The SH2 domain of human tyrosine-protein kinase CSK presented a chemically mixed site: an exposed strand edge offering backbone hydrogen bonds, a small hydrophobic patch, and loops crowded with carboxylates. Any binder covering it had to compensate for the water displaced from those polar groups.

Target sequence: WFHGKITREQAERLLYPPETGLFLVRESTNYPGDYTLCVSCDGKVEHYRIMYHASKLSIDEEVYFENLMQLVEHYTSDADGLCTRLIKPK

Starting nanobody: EVQLLESGGGEVQPGGSLRLSCAASGFTFSTASMSWYRQAPGKQREWVSTIRVGYPPEYAESVKGRFTISRDNAKNTLYLQMSSLRAEDTAVYYCARIRIIYRNGEWVVGQPVWGQGTLVTVKP

The predicted pose of the binder on its target:
């Protein structure tokens, strides 16, 4: 599910055809050192910033993870504010 | 397993006061962002107030000066003190655990977790 440095448009193409819960993670082009969680919901791709702060990762600055694997595991179990749970990696 | 249970609703005369409570469990309450929403019959659920760690409380314009949001972290409880109640305040009031998330280039409130609600009726 990790695709490195790809554009927003490339990520949306990879998440085609749209299937709710289909996801990937990419490196952010606008925020170096951050990532973007890209999730298909209801035929649209949502792009969530994964912020790097104090050597940890967070989408909401409230719940923090040590790495992307732990972040993905969390949101696979619980949507926890996202549009859907993470269901299927691309 | 986030659970939110509202209480303290009831009937009150115009100009009266009520204090709503929301007992929270299943998450770390002391660091959570919490809100009150309300839904009048036949209307969309609307935001009332938000309390966030590190920020002043925020209020919808329609309730400023009349409602006060607060929290007791030792009791895992969110409060809404309502004063100077009016007929238009009649609604089911919902406690919400919220997330503020950067999505598609802007800060948004993510999908909230809702309580079951408590009814507040302000008599005409």
């Amino acid at each position: 599910w990790f695709h490195g440095k790809i554009t927003r448009e490339q990520a949306e193409r990879l998440l085609y055809p749209p299937e709710t819960g289909l996801f990937l993670v990419r490196e952010s082009t606008n925020y170096p050192g951050d990532y973007t969680l890209c999730v298909s919901c209801d035929g649209k791709v949502e792009h969530y910033r994964i912020m790097y702060h104090a050597s940890k990762l967070s989408i909401d600055e409230e719940v923090y993870f040590e790495n992307l694997m732990q972040l993905v595991e969390h949101y696979t179990s619980d949507a926890d504010g996202l549009c859907t749970r993470l269901i299927k990696p691309k | 397993e986030v659970q939110l249970l509202e209480s303290g609703g009831g009937e009150v005369q115009p100009g009266g006061s009520l204090r709503l409570s929301c007992a929270a469990s299943g998450f770390t309450f002391s660091t959570a962002s919490m809100s009150w929403y309300r839904q009048a019959p036949g209307k969309q659920r609307e935001w009332v107030s938000t309390i966030r760690v590190g920020y002043p409380p925020e209020y919808a314009e329609s309730v400023k000066g009349r409602f006060t949001i607060s929290r007791d972290n030792a009791k895992n409880t969110l409060y809404l003190q309502m004063s100077s109640l009016r007929a238009e305040d009649t609604a089911v009031y919902y406690c919400a655990r919220i997330r503020i998330i950067y999505r598609n280039g802007e800060w948004v409130v993510g999908q909230p977790v809702w309580g079951q609600g408590t009814l507040v009726t302000v008599k005409p």

All structures and changes in binding came from prediction, not measurement. Numbering ran sequentially along each chain, without an antibody scheme, and residues below are the binder's unless assigned to the target. Each candidate was built on the template, the best design so far. The starting nanobody made contact mainly through its third binding loop, CDR3.

## Candidate 1: S33A/I98L/I101L

In CDR1, the S33 backbone hydrogen-bonded to target E62. In CDR3, I98 grazed that glutamate, and I101 rested against target Y48, I59 and G81. The combination was predicted to impair binding. No reliable bound structure emerged, and no single substitution could be blamed.

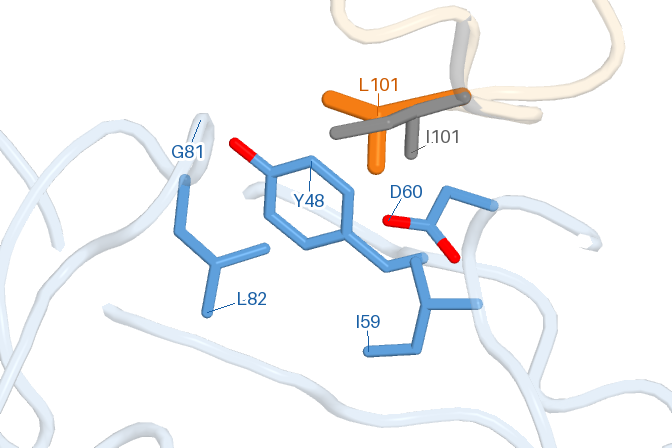
I101L near target Y48, I59 and G81, with the old side chain gray, the new one orange and target residues blue. Each close-up shows one of several predicted models, with close polar atoms joined by dashes; the text follows the consensus of the predictions, so the two can differ.

## Candidate 2: Y102D

Y102 in CDR3 lay against target Y31 and R49, hydrogen-bonding to the former and pairing backbones with the latter. Aspartate was expected to hurt binding. Its placement was uncertain, but a short carboxylate probably could not replace the ring's packing.

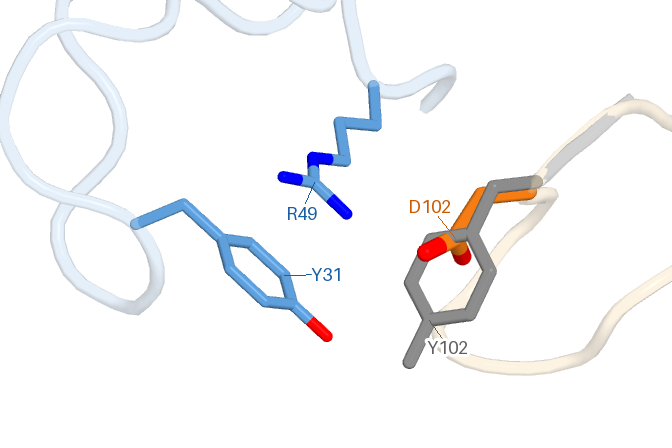
Y102D with target Y31 and R49.

## Candidate 3: A32S/I98L/Q111K

A32 in CDR1 and I98 skimmed target E62, while Q111 in CDR3 met target G81 through packing and a backbone hydrogen bond. The set was predicted to be neutral and was not kept. K111 retained the backbone bond, but S32 and L98 made no lasting contact. R97 switched its salt bridge from target E62 to target D78, and R52 took over the glutamate, so gains and losses may have cancelled.

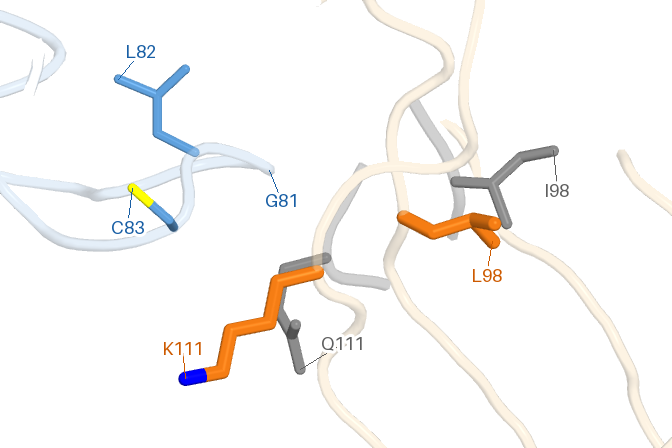
Q111K and I98L with target G81, L82 and C83.

## Candidate 4: T31S

T31 in CDR1 only brushed target E62. Serine was predicted to leave binding unchanged. It stayed equally peripheral, suggesting that the threonine methyl contributed little.

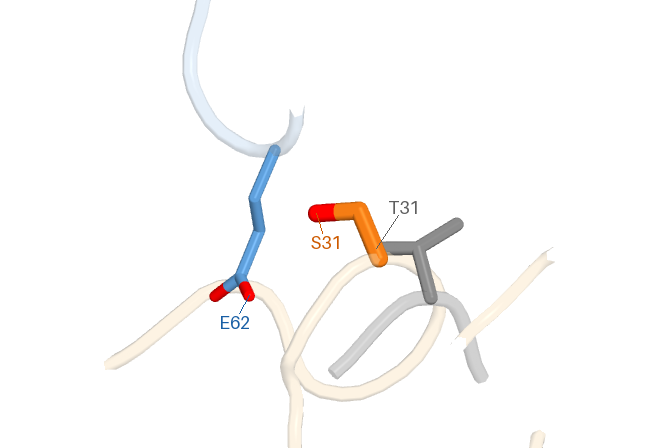
T31S beside target E62.

## Candidate 5: T31R

The same threonine, at the fringe of target E62, became arginine. The predicted effect was neutral. R31 formed no salt bridge, although R52 gained one with target E61 and R97 lost its own with target E62. Merely placing a positive charge near the acidic loop was apparently insufficient.

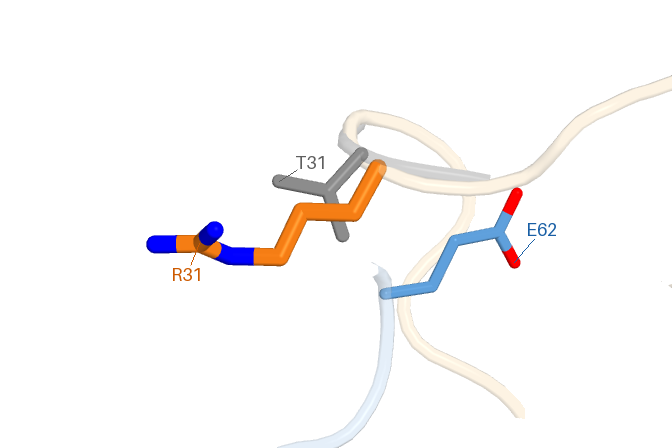
T31R beside target E62.

## Candidate 6: N104Y

N104 in CDR3 hydrogen-bonded to target E46 and the backbone of target H47. Tyrosine was predicted to be deleterious. The complex could not be modelled confidently; a bulky ring plausibly disrupted the compact amide's fit along the strand edge.

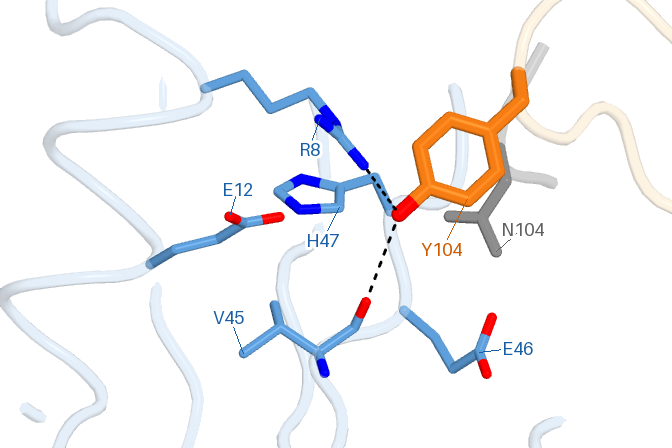
N104Y with target R8, E46 and H47.

## Candidate 7: R103N

R103 in CDR3 stretched across target E46 and Y48, forming a salt bridge with the glutamate. Asparagine was predicted to impair binding. No dependable geometry resulted, but losing both charge and reach was a likely cause.

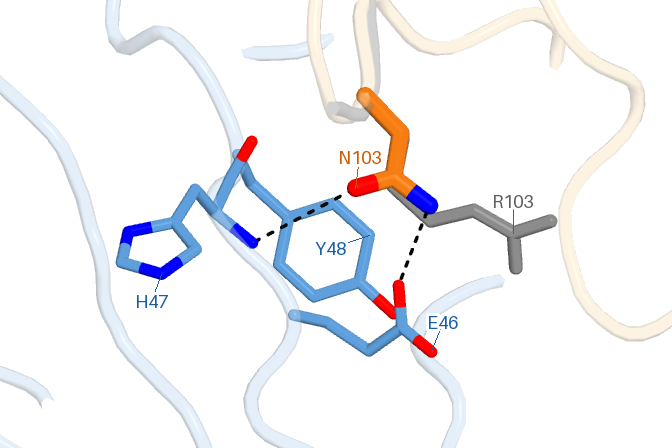
R103N with target E46, H47 and Y48.

## Candidate 8: I101W

I101 occupied the patch formed by target Y48, I59 and G81. Tryptophan was expected to hurt. It gave no convincing binding mode, perhaps because the indole was too large for this space.

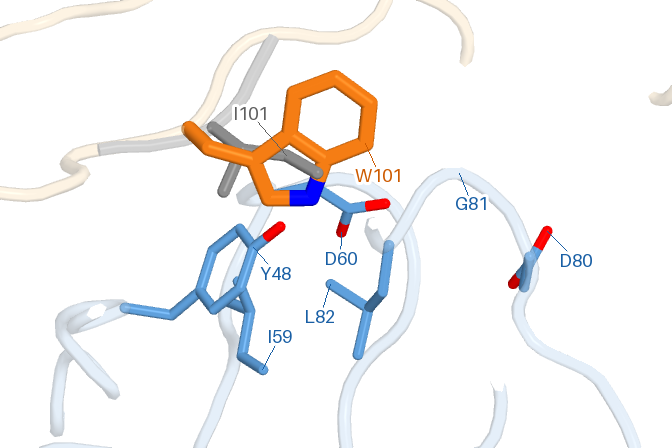
I101W among target Y48, I59, G81 and L82.

## Candidate 9: A32S/S33M/Q111I

A32 bordered target E62, the S33 backbone bonded to it, and Q111 contacted target G81. Together the substitutions were predicted to improve binding, and this became the template.

I111 kept the backbone bond to target G81 and packed against target C83, while S32 and M33 only grazed target E62. R97 left that glutamate for a salt bridge with target D78 and packing against target D80. Added nonpolar contact may have helped, but this comparison could not apportion credit.

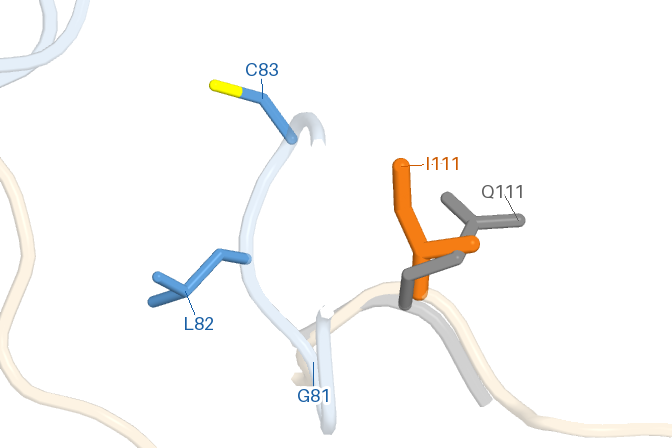
Q111I with target G81, L82 and C83.

## Candidate 10: I100H

I100 in CDR3 made marginal contact with target I59 and D60. Histidine was predicted to be deleterious. It still brushed target D60, and M33 and W107 even gained interactions, so the contacts did not explain the result.

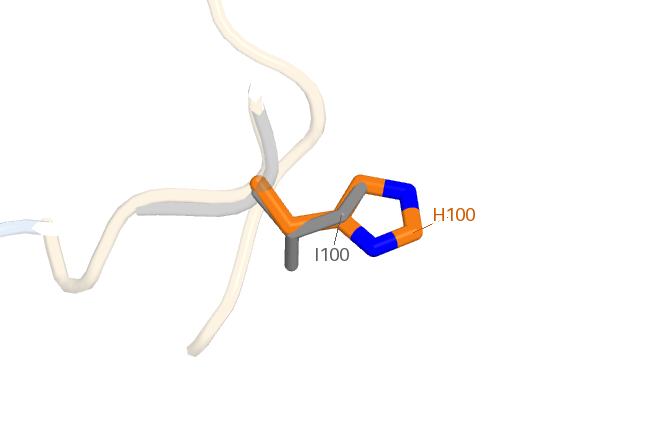
I100H, with no target residue near enough to draw.

## Candidate 11: I101L

In this template, I101 sat against target Y48, I59, D60 and L82. Leucine was predicted to be slightly beneficial and was carried forward. It contacted target Y48, I59 and G81, while W107 lost contact with target E61. Different branching at the same size may have suited the patch. The substitution had also appeared in candidate 1, showing that a combination's outcome need not apply to each member.

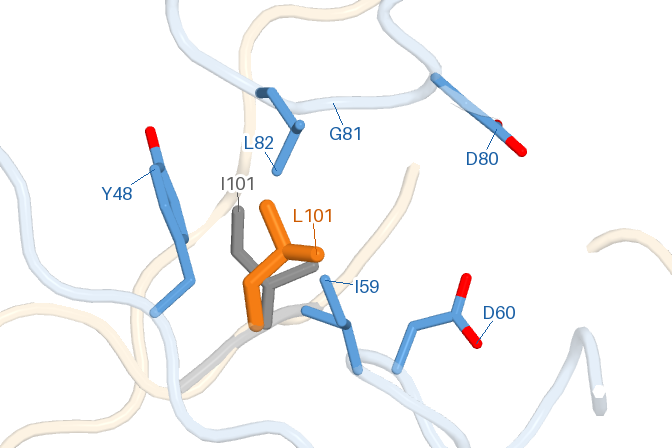
I101L among target Y48, I59, D60, G81 and L82.

## Candidate 12: R103S

R103 still paired with target E46 and lay against target Y48. Serine was predicted to impair binding severely. No trustworthy complex was obtained. As with asparagine, a short neutral side chain presumably supplied neither the salt bridge nor the packing.

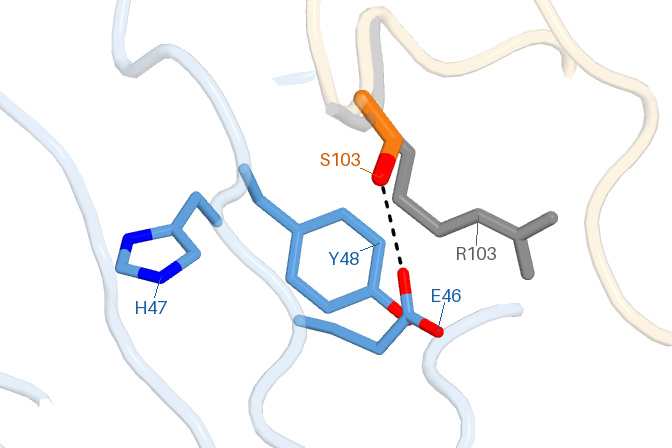
R103S with target E46, H47 and Y48.

## Candidate 13: M33A

M33 now hydrogen-bonded to target E62 through its backbone. Alanine was predicted to be neutral, and methionine stayed. The bond survived, consistent with a contact that needed little from the side chain.

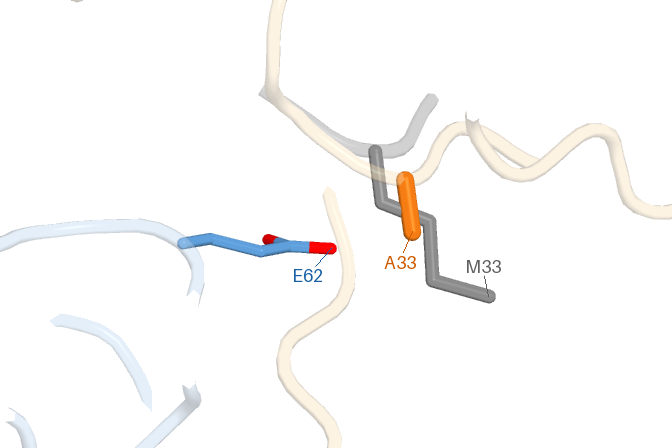
M33A beside target E62.

## Candidate 14: M33A/Y55R/G105D

M33 held its backbone bond to target E62, whereas Y55 in CDR2 and G105 in CDR3 had no persistent partner. The trio was expected to neither help nor hurt and was set aside. D105 gained a salt bridge with target R8 and a hydrogen bond to target Y31; A33 scarcely reached target E62, and R55 remained unengaged. The cost of desolvating aspartate or replacing a flexible glycine may have offset the new bonds.

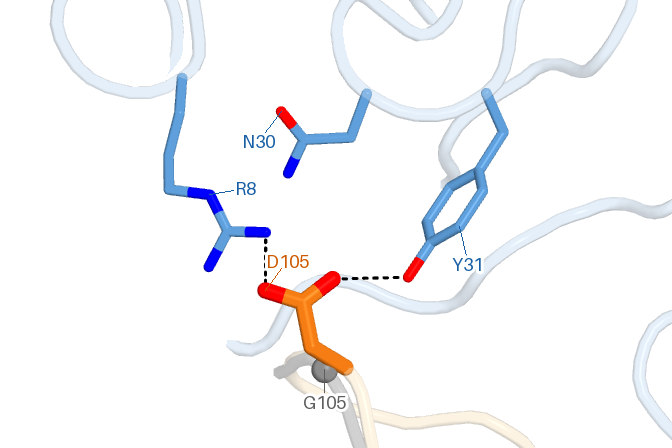
G105D with target R8, N30 and Y31.

## Candidate 15: I111Q

I111 paired backbones with target G81 and leaned on target C83. Restoring glutamine was predicted to impair binding. The backbone bond remained, but the cysteine contact disappeared. This reversion isolated one part of candidate 9 and suggested a preference for a nonpolar side chain here.

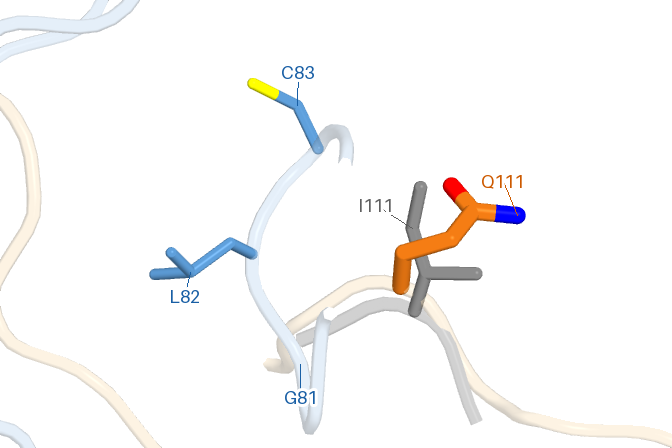
I111Q with target G81, L82 and C83.

## Candidate 16: I111L

The same isoleucine, touching target G81 and C83, became leucine. Predicted binding was essentially unchanged, and I111 stayed. Like glutamine, leucine kept the backbone bond without the cysteine contact. Hydrophobic character therefore seemed a better explanation for this position than that particular contact.

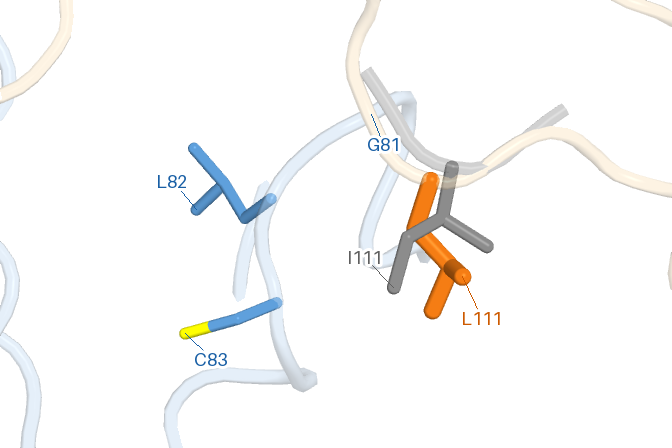
I111L with target G81, L82 and C83.

## Candidate 17: R99N

R99 in CDR3 formed salt bridges with target D60, E62 and D80 and packed against target D80 and G81. Asparagine was predicted to be beneficial and entered the template.

N99 packed against target D60 and hydrogen-bonded to it and to the backbone of target D80. Framework V2 gained contacts with target D78 and D80, while R97 lost its bridge to target D78. The smaller amide may have been cheaper to bury and allowed closer seating, outweighing the lost ion pairs.

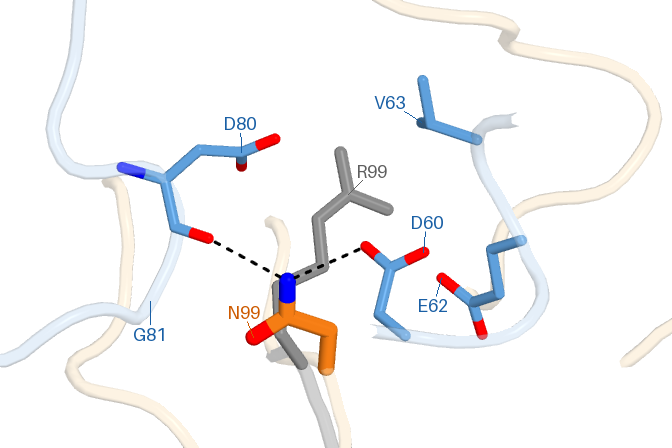
R99N among target D60, E62, D80 and G81.

## Candidate 18: S32A

S32 lightly touched target E62 and V63. Returning to alanine was expected to hurt binding. A32 still grazed target E62, but L101 lost its packing against target Y48. The hydroxyl may have influenced loop positioning indirectly, and perhaps only in some backgrounds, since candidate 3 had included serine without a net gain.

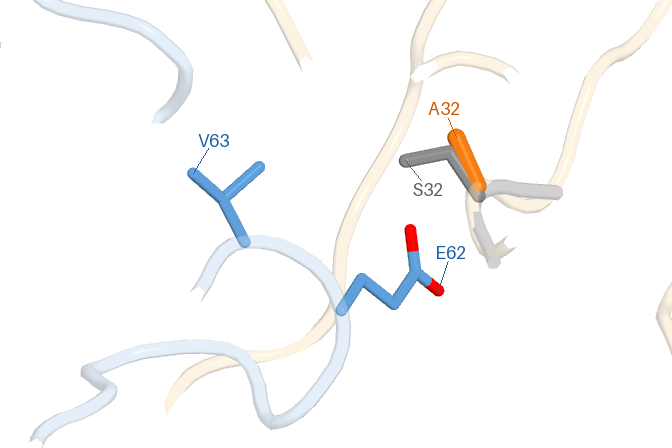
S32A with target E62 and V63.

## The final design and what the target favored

Candidate 17 was the best overall, carrying A32S/S33M/R99N/I101L/Q111I. It was predicted to bind far better than the starting nanobody, with moderate confidence in the modelled interface.

Final sequence: EVQLLESGGGEVQPGGSLRLSCAASGFTFSTSMMSWYRQAPGKQREWVSTIRVGYPPEYAESVKGRFTISRDNAKNTLYLQMSSLRAEDTAVYYCARINILYRNGEWVVGIPVWGQGTLVTVKP

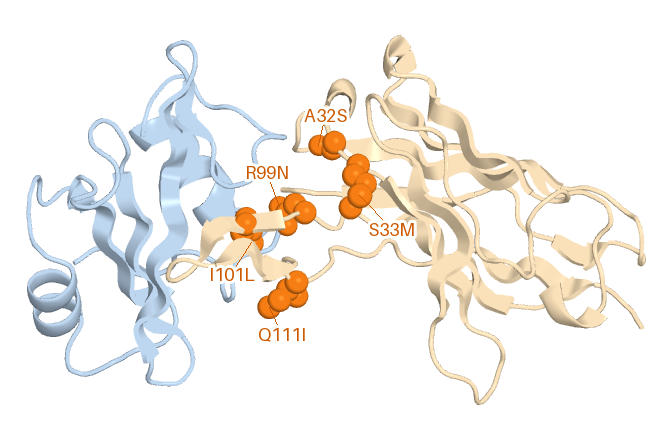
The final complex, with the target pale blue, the binder pale orange and side chains that differ from the start as orange spheres.

The predictions favored an interface carried by CDR3. Along the target strand, they preferred aromatic Y102, long cationic R103 and the compact amide of N104. Medium aliphatic side chains suited the other packing sites: leucine at 101 against target Y48 and I59, and isoleucine or leucine at 111 beside target G81. Among the acidic loops, neutral N99 was preferred to arginine, with R97 bridging target D60, E62 and D80 in the final model. Serine at 32 and isoleucine at 100 were worth retaining despite sparse contacts, whereas binder positions 31 and 33 tolerated change.

The predictions argued against bulky aromatics at 101 or 104, aspartate at 102 and short neutral residues at 103. They also gave no reason to add charge simply because an opposite charge lay nearby.